# Fitting a nanobody to an Entamoeba flavodoxin-like protein

The surface this nanobody covers is rich in aromatic rings: a helical stretch of tyrosines and phenylalanines beside a tryptophan-bearing loop. It belongs to a flavodoxin-like domain-containing protein from Entamoeba invadens IP1. Every structure and binding outcome here is computed, and none is measured.

Target: MSFDDIKQIEQVDFDSTTNQKALIIYYSRNGHSEKIANDLHAAIPSDIVQIQEKDGMNRSSYTNYFTSFSESYLGYDYSSYLKTDNLANIAKYAALVFVGPVWCWDLCAPLKNACKEVLKTVKPTQHVFVALSLGGAGDKGSFEVLKQMFNGKAIVHDDYLSCVESAYASGALKEKFDSFVKRVLKAVEKW

Starting nanobody: QVQLVESGGGSVQPGESLRLSCQASGRIFVFLMMAWYRQAPGKQRELVARILFDDSTKYGDSAWGRFTISRDNTRNTVYLQMTSLNVEDTAVYYCNGIYADPDYPDRFYKYWGRGTQVTVSS

A model of the two together, with the target as the first chain:
Amino acid sequence: MSFDDIKQIEQVDFDSTTNQKALIIYYSRNGHSEKIANDLHAAIPSDIVQIQEKDGMNRSSYTNYFTSFSESYLGYDYSSYLKTDNLANIAKYAALVFVGPVWCWDLCAPLKNACKEVLKTVKPTQHVFVALSLGGAGDKGSFEVLKQMFNGKAIVHDDYLSCVESAYASGALKEKFDSFVKRVLKAVEKW
Amino acid sequence: QVQLVESGGGSVQPGESLRLSCQASGRIFVFLMMAWYRQAPGKQRELVARILFDDSTKYGDSAWGRFTISRDNTRNTVYLQMTSLNVEDTAVYYCNGIYADPDYPDRFYKYWGRGTQVTVSS
Repeated sequence: MSFDDIKQIEQVDFDSTTNQKALIIYYSRNGHSEKIANDLHAAIPSDIVQIQEKDGMNRSSYTNYFTSFSESYLGYDYSSYLKTDNLANIAKYAALVFVGPVWCWDLCAPLKNACKEVLKTVKPTQHVFVALSLGGAGDKGSFEVLKQMFNGKAIVHDDYLSCVESAYASGALKEKFDSFVKRVLKAVEKW
Repeated sequence: QVQLVESGGGSVQPGESLRLSCQASGRIFVFLMMAWYRQAPGKQRELVARILFDDSTKYGDSAWGRFTISRDNTRNTVYLQMTSLNVEDTAVYYCNGIYADPDYPDRFYKYWGRGTQVTVSS
């Protein structure tokens, strides 16, 4: 912010120009997790960032069966493809809300890699919330992976949002969605 | 459902060769991995060799330099060429196949064959 910007906006910034207290960090290959992230962004005062991979990483539907299997089951590391610019400066937020799909019974690798990047700067006072998109199963194991990564590094909330794609699309998860939003709002109010 | 059937086992003398085959049939969708494991009496099941969707391979310590894994995509078959066999190679050899689930892309499933006996003795 320039010196002139500070002079011009000082009175407006006090109550009406709030720094957002929640950050939504999402990965989406086919749009399901993106819709969840956008719905959360509409319901929670927040900033939102998309986890992106460099152009050389192929996540087409057919190819991703192979790359996600290699990452999850065989332990292959494609984290060099992660774009990290928009994952800096996360320590100012009271709450981090991770959103992404389950792949291969596991937390998807782009989100897992973003979590590793966030762990470099996360503070123990920050709250972590998780929402997962899935075809049918694998959410519990995926959440436990993320919980273990942040163990002792942040306040991880166990009541993650589990979004089976068909149930989310039908509106059947509205009460769970609203309850999740309330828990995030409560965490940032006490910041 | 995927069914795996091993063949090619038998009895041989030390120094001889065998070729094992594992043929997959049934509702095959996306091939991810095929592996050969073996289990000798009183031992734990151990990896012998594996081959991935991209034909890359890995070998267990006991197989190094003597065994070759390969596959034929058109026949849904994976082979284990075993050379310079010794009595310590006596075991039941199992194939293990891993395939993506056509109905639930967030899943994969493992299938096992019933095994084929390889016996190396004088």

Numbering is sequential along each chain, without an antibody scheme. Swaps are always in the binder, and each round builds on the running best, initially the starting nanobody.

## Around the aromatic helix

Round 1 tries R50Q/P105L. Binder R50 has no steady contact, while P105 rests against target Y65. How does the variant stack up against the running best in predicted binding?

Result: Behind it. No reliable pose emerges, so contacts cannot explain the loss.

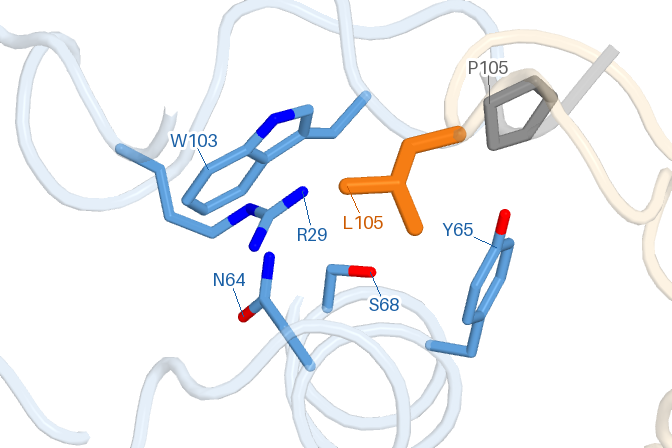
P105L near target R29, Y65 and W103, with the old side chain gray, the new one orange and target residues blue. Only one of the repeated predictions is pictured each time, with dashes for its possible hydrogen bonds; a bond that most other predictions lack is treated as absent in the text.

Round 2 tries L52M/I98W. Binder L52 meets target L74, and I98 lies against target F69 and Y73. Is this a stronger predicted binder?

Result: No, far weaker. Its placement is uncertain, but tryptophan may be too bulky for the space isoleucine fills.

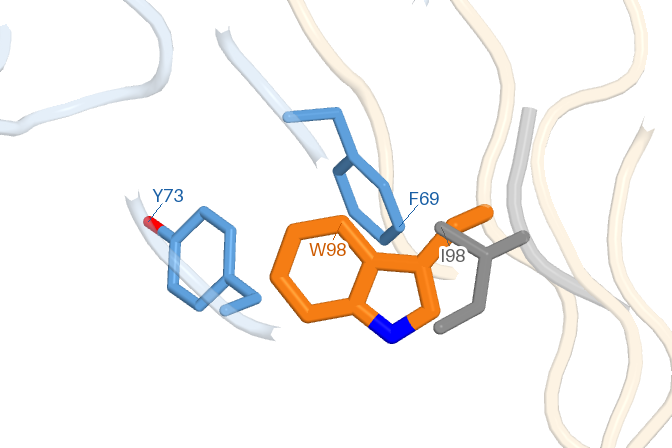
I98W beside target F69 and Y73.

Round 3 tries R50E/R107K/K110P. Binder R50 lacks a steady partner, R107 leans on target W105, and K110 touches and hydrogen-bonds to target Y73. Going by the prediction, would I regret ordering it?

Result: Probably; binding gets much worse. There is no dependable pose. Proline cannot supply lysine's side-chain hydrogen bond, which may contribute.

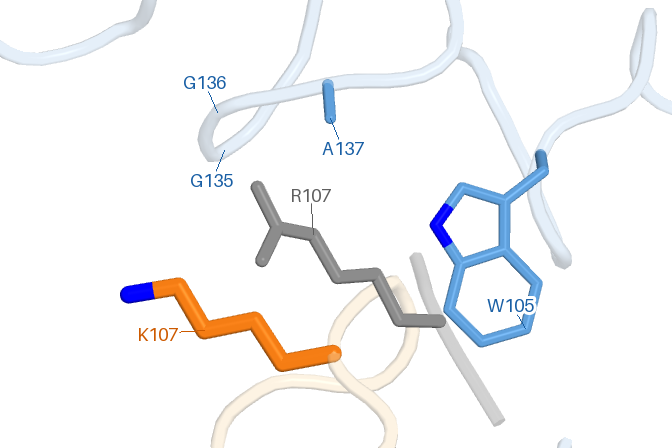
R107K near target W105 and G135.

Round 4 tries F29P/Y104D/R107D. Binder F29 contacts target Y65, Y104 grazes target G135, and R107 meets target W105. Imagine only these swaps: how would predicted affinity compare?

Result: Lower. Binder P29 loses the ring contact, D107 only brushes target G135, and D104 sits near target E165. Lost packing and repulsion between like charges could both matter.

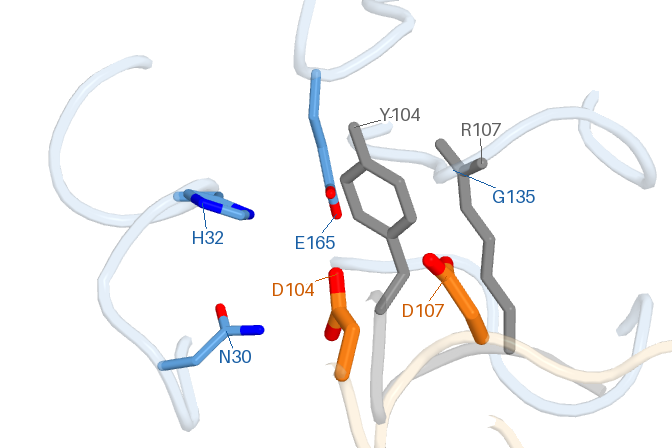
R107D and Y104D near target G135 and E165, with the old binder laid onto the new pose.

Round 5 tries F29H/L32I/K110R. Binder F29 touches target Y65, L32 sits against target F66 and F69, and K110 bonds to target Y73. True or false: the variant is predicted to bind less tightly.

Result: True, much less tightly. Without a trustworthy pose, the cause stays open.

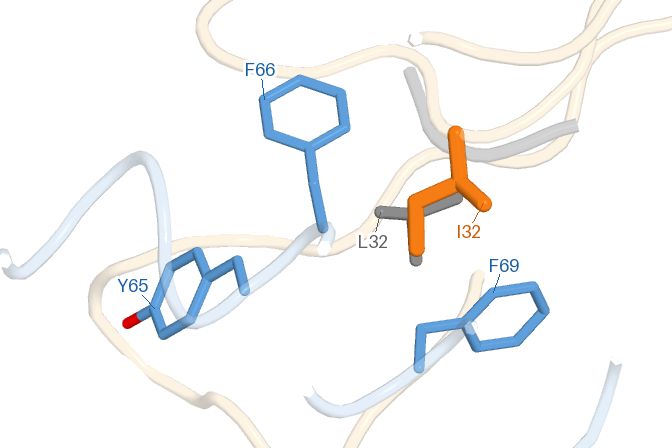
L32I beside target Y65, F66 and F69.

Round 6 tries V30I/L52V/D55G. Binder V30 contacts target Y65 and F66, L52 meets target L74, and D55 has no steady partner. Where does predicted binding stand against the running best?

Result: Ahead, and all three swaps carry forward. Binder I30 also reaches target Y62, V52 adds target F69, and I98 picks up target W105, while G55 makes no lasting contact. Broader hydrophobic coverage plausibly outweighs binder F29 and P105 slipping off target Y65.

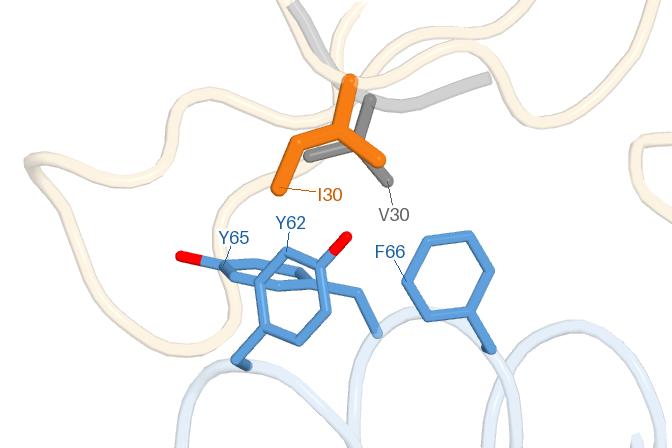
V30I beside target Y62, Y65 and F66.

## CDR3 and the target's loops

Round 7 tries P102E/Y104D/P105L. Binder P102 skims target Y65, Y104 makes a backbone hydrogen bond with it, and P105 brushes target R29, N30, S61 and Y65. Is this variant expected to bind more strongly?

Result: Yes, and it becomes the running best. Binder D104 forms a salt bridge with target R29 and hydrogen bonds with target N30 and S61, and D106 gains bonds to target Y65 and W103. Binder E102 and L105 touch only lightly.

Y104D and P105L each appeared in an earlier loser, so context seems to matter. Removing two prolines may let the loop bring its aspartate to the arginine.

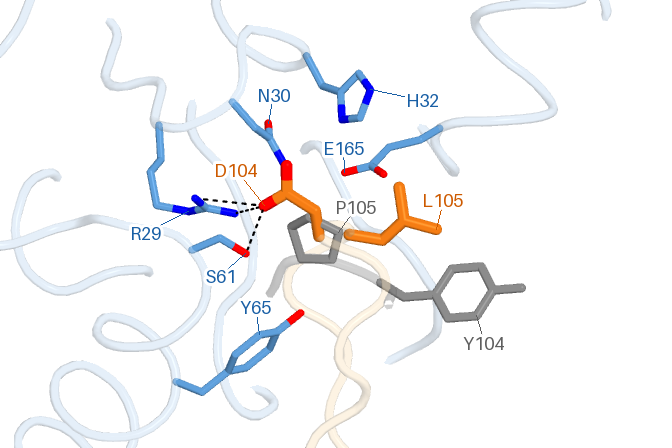
Y104D and P105L near target R29, N30, S61 and Y65.

Round 8 tries D106W/F108L. Binder D106 pairs with target R29 and bonds to target Y65 and W103, while F108 nestles among target Y65, W103, C104 and W105. Would the prediction make me regret this order?

Result: Probably; binding worsens. Binder W106 merely grazes target Y65, L108 loses target W103, and D104 loses its salt bridge. Added hydrophobic bulk seems a poor trade for charge pairing.

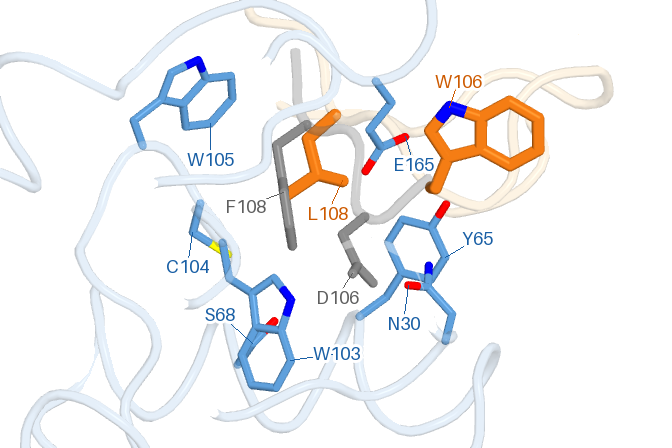
D106W and F108L near target Y65, W103, C104 and W105.

Round 9 tries R107D/K110N. Binder R107 brushes target Y65 and G135, and K110 now lies against target W105. With just these changes, how would modelled affinity compare?

Result: Lower. Binder N110 keeps its contact and D107 stays marginal, while F29 replaces I30 against target Y62 and Y65. Removing two positive charges from an acidic loop might unsettle it, but the contacts give no clear answer.

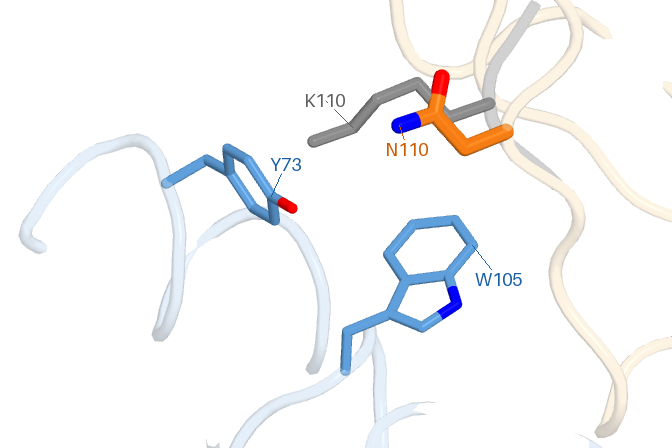
K110N beside target Y73 and W105.

## Between the helix and the polar patch

Round 10 tries F31V/V52L/L105P. Binder F31 grazes target F66, V52 meets target F69 and L74, and L105 skims target N30, H32, Y65 and E165. True or false: predicted binding weakens.

Result: True, by a wide margin. Binder V31 has no steady contact and L52 loses target F69. Binder P105 presses against target R29, N64 and Y65, but D104 loses its bonds to target N30 and S61, perhaps because proline reshapes the loop.

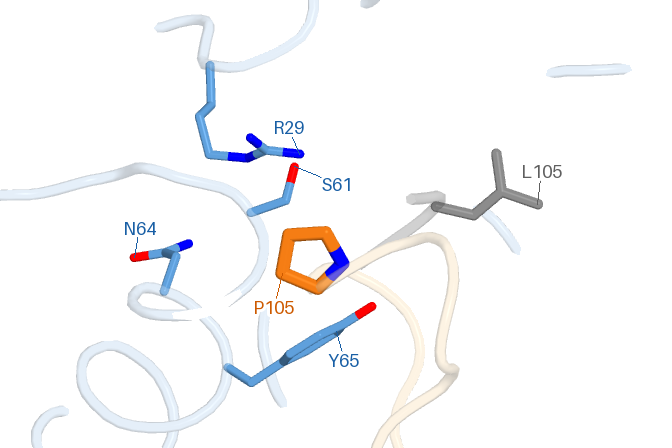
L105P near target R29, S61, N64 and Y65, with the old binder laid onto the new pose.

Round 11 tries I30V/V52L/L105P. Binder I30 spans target Y62, Y65 and F66, V52 meets target F69 and L74, and L105 lightly touches target Y65 and the polar patch. How does this variant stack up in predicted binding?

Result: Far behind. Binder V30 keeps only target F66, L52 retains both partners, and P105 meets target S61 and Y65. Binder D104 loses its salt bridge and hydrogen bonds, ending up near target E165. Proline is again a suspect, though both rounds also share V52L.

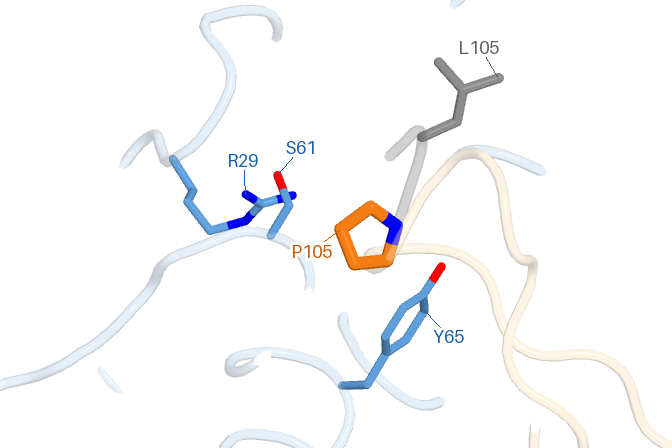
L105P near target R29, S61 and Y65, with the old binder laid onto the new pose.

Round 12 tries D104E/F108E. Binder D104 engages target R29, N30 and S61, while F108 fills the space by target Y65, W103, C104 and W105. Is this a stronger binder in the model?

Result: No, much weaker. Binder E104 makes only a backbone bond with target Y65. Binder E108 bonds to the backbone of target C104 but loses target W103. The longer acid at 104 may fit poorly, and burying charge among rings is probably costly.

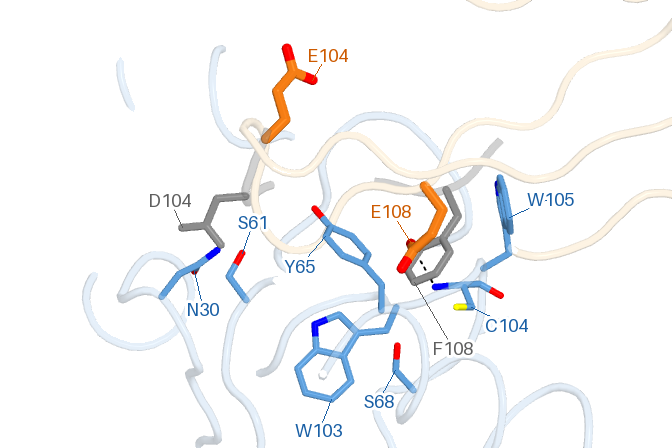
F108E and D104E near target S61, Y65, W103 and W105.

Round 13 tries D103E/D106Y. Binder D103 just reaches target Y65, and D106 links target R29, Y65 and W103. Is this an order I'd regret, judging by predicted binding?

Result: Probably; it drops sharply. Binder E103 has no steady contact. Binder Y106 hydrogen-bonds to target R29 and N64 but cannot keep the salt bridge, and D104 loses its bonds to target N30 and S61. A neutral ring seems unable to replace the acid.

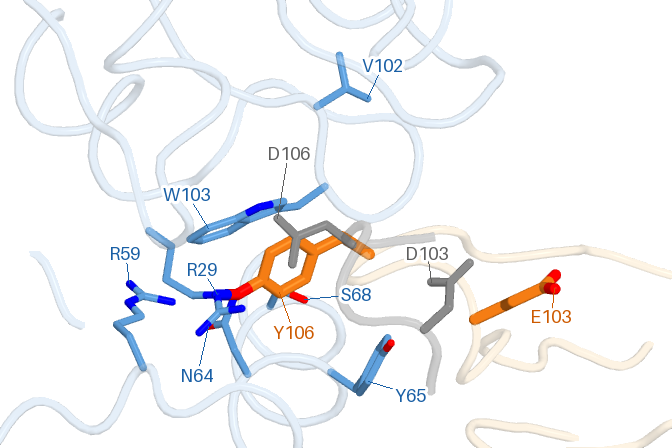
D106Y and D103E near target R29, N64, Y65 and W103.

## Along CDR3

Round 14 tries I98R/R107K. Binder I98 sits among target F69, Y73 and W105, and R107 grazes target Y65 and G135. Imagine this pair alone: how would computed affinity compare?

Result: Far lower. No convincing pose appears. A long, charged arginine plausibly suits this greasy spot poorly, though R107K may contribute.

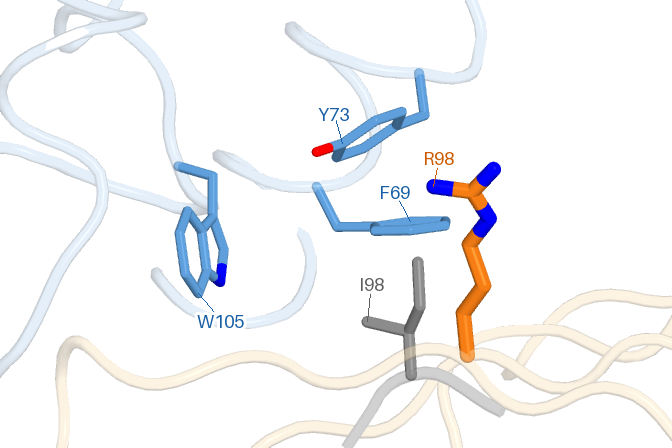
I98R beside target F69, Y73 and W105.

Round 15 tries A100G/Y109G. Binder A100 rests on target Y65, and Y109 brushes target W105. True or false: the variant is predicted to bind less tightly.

Result: False; it binds more tightly, and both swaps carry forward. The glycines hardly touch the target, but binder F29 and L32 gain contact with target Y65, and E102 takes over a backbone bond to it from D101. Less bulk or more flexibility may let neighbors settle closer.

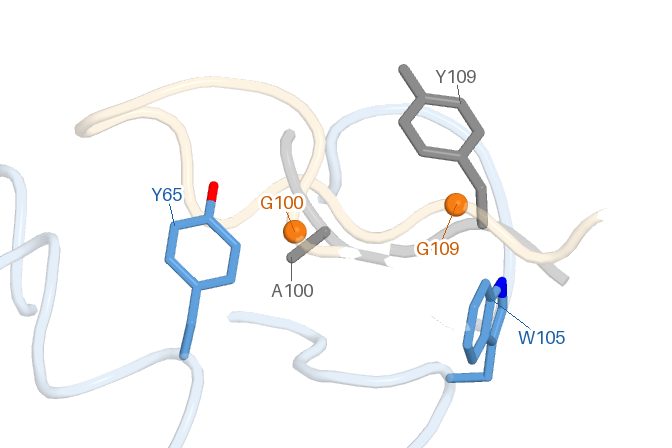
A100G and Y109G near target Y65 and W105.

Round 16 tries L105G/D106Y. Binder L105 skims target R29, N30, Y65 and E165, while D106 ties together target R29, Y65 and W103. How does predicted binding compare with the running best?

Result: Far behind. Binder G105 only brushes target W103, and Y106 touches that ring without a salt bridge. Binder D103 and D104 also lose hydrogen bonds, suggesting again that the polar contacts depend on one another.

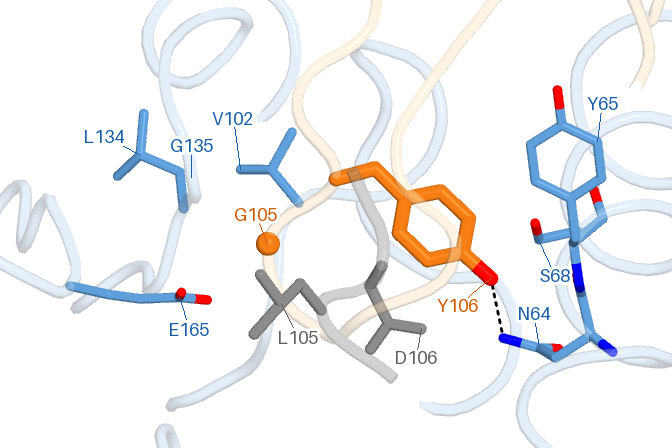
D106Y and L105G near target N64, Y65 and E165.

## The whole interface

The overall best comes from round 15 and carries V30I/L52V/D55G/A100G/P102E/Y104D/P105L/Y109G. It has a confidently modelled interface and is predicted to bind far better than the start.

Final nanobody: QVQLVESGGGSVQPGESLRLSCQASGRIFIFLMMAWYRQAPGKQRELVARIVFDGSTKYGDSAWGRFTISRDNTRNTVYLQMTSLNVEDTAVYYCNGIYGDEDDLDRFGKYWGRGTQVTVSS

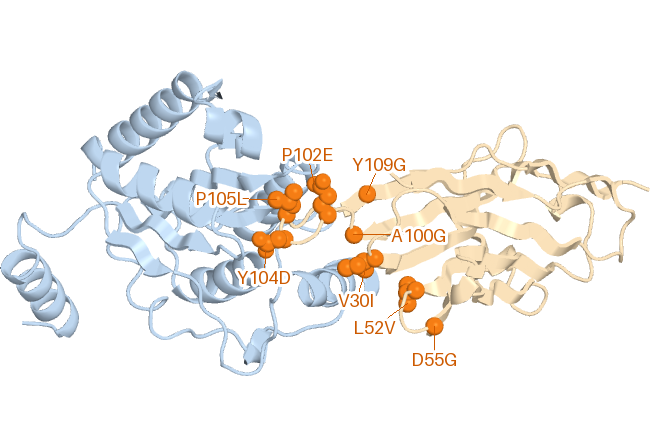
The final complex, with the target pale blue, the binder pale orange and side chains that differ from the start as orange spheres.

Because swaps came in groups, single-position preferences are inferences. The predictions favor hydrophobic coverage of target Y62, Y65, F66, F69, Y73 and L74, chiefly through binder I30, L32, V52, F53 and I98. They also favor the ring of binder F108 against target Y65, W103, C104 and W105.

At the polar patch, they favor aspartates at binder 104 and 106, both paired with target R29 and supported by bonds to target N30, S61, Y65 and W103. Leucine at binder 105 and glycines at 100 and 109 seem to help the loop fit.

The predictions disfavor extra bulk or charge at binder 98, a smaller or acidic side chain at 108, aromatic rings at 106 and aspartate at 107. They also argue against restoring proline at 105, or any loop shape that turns binder D104 from target R29 toward target E165.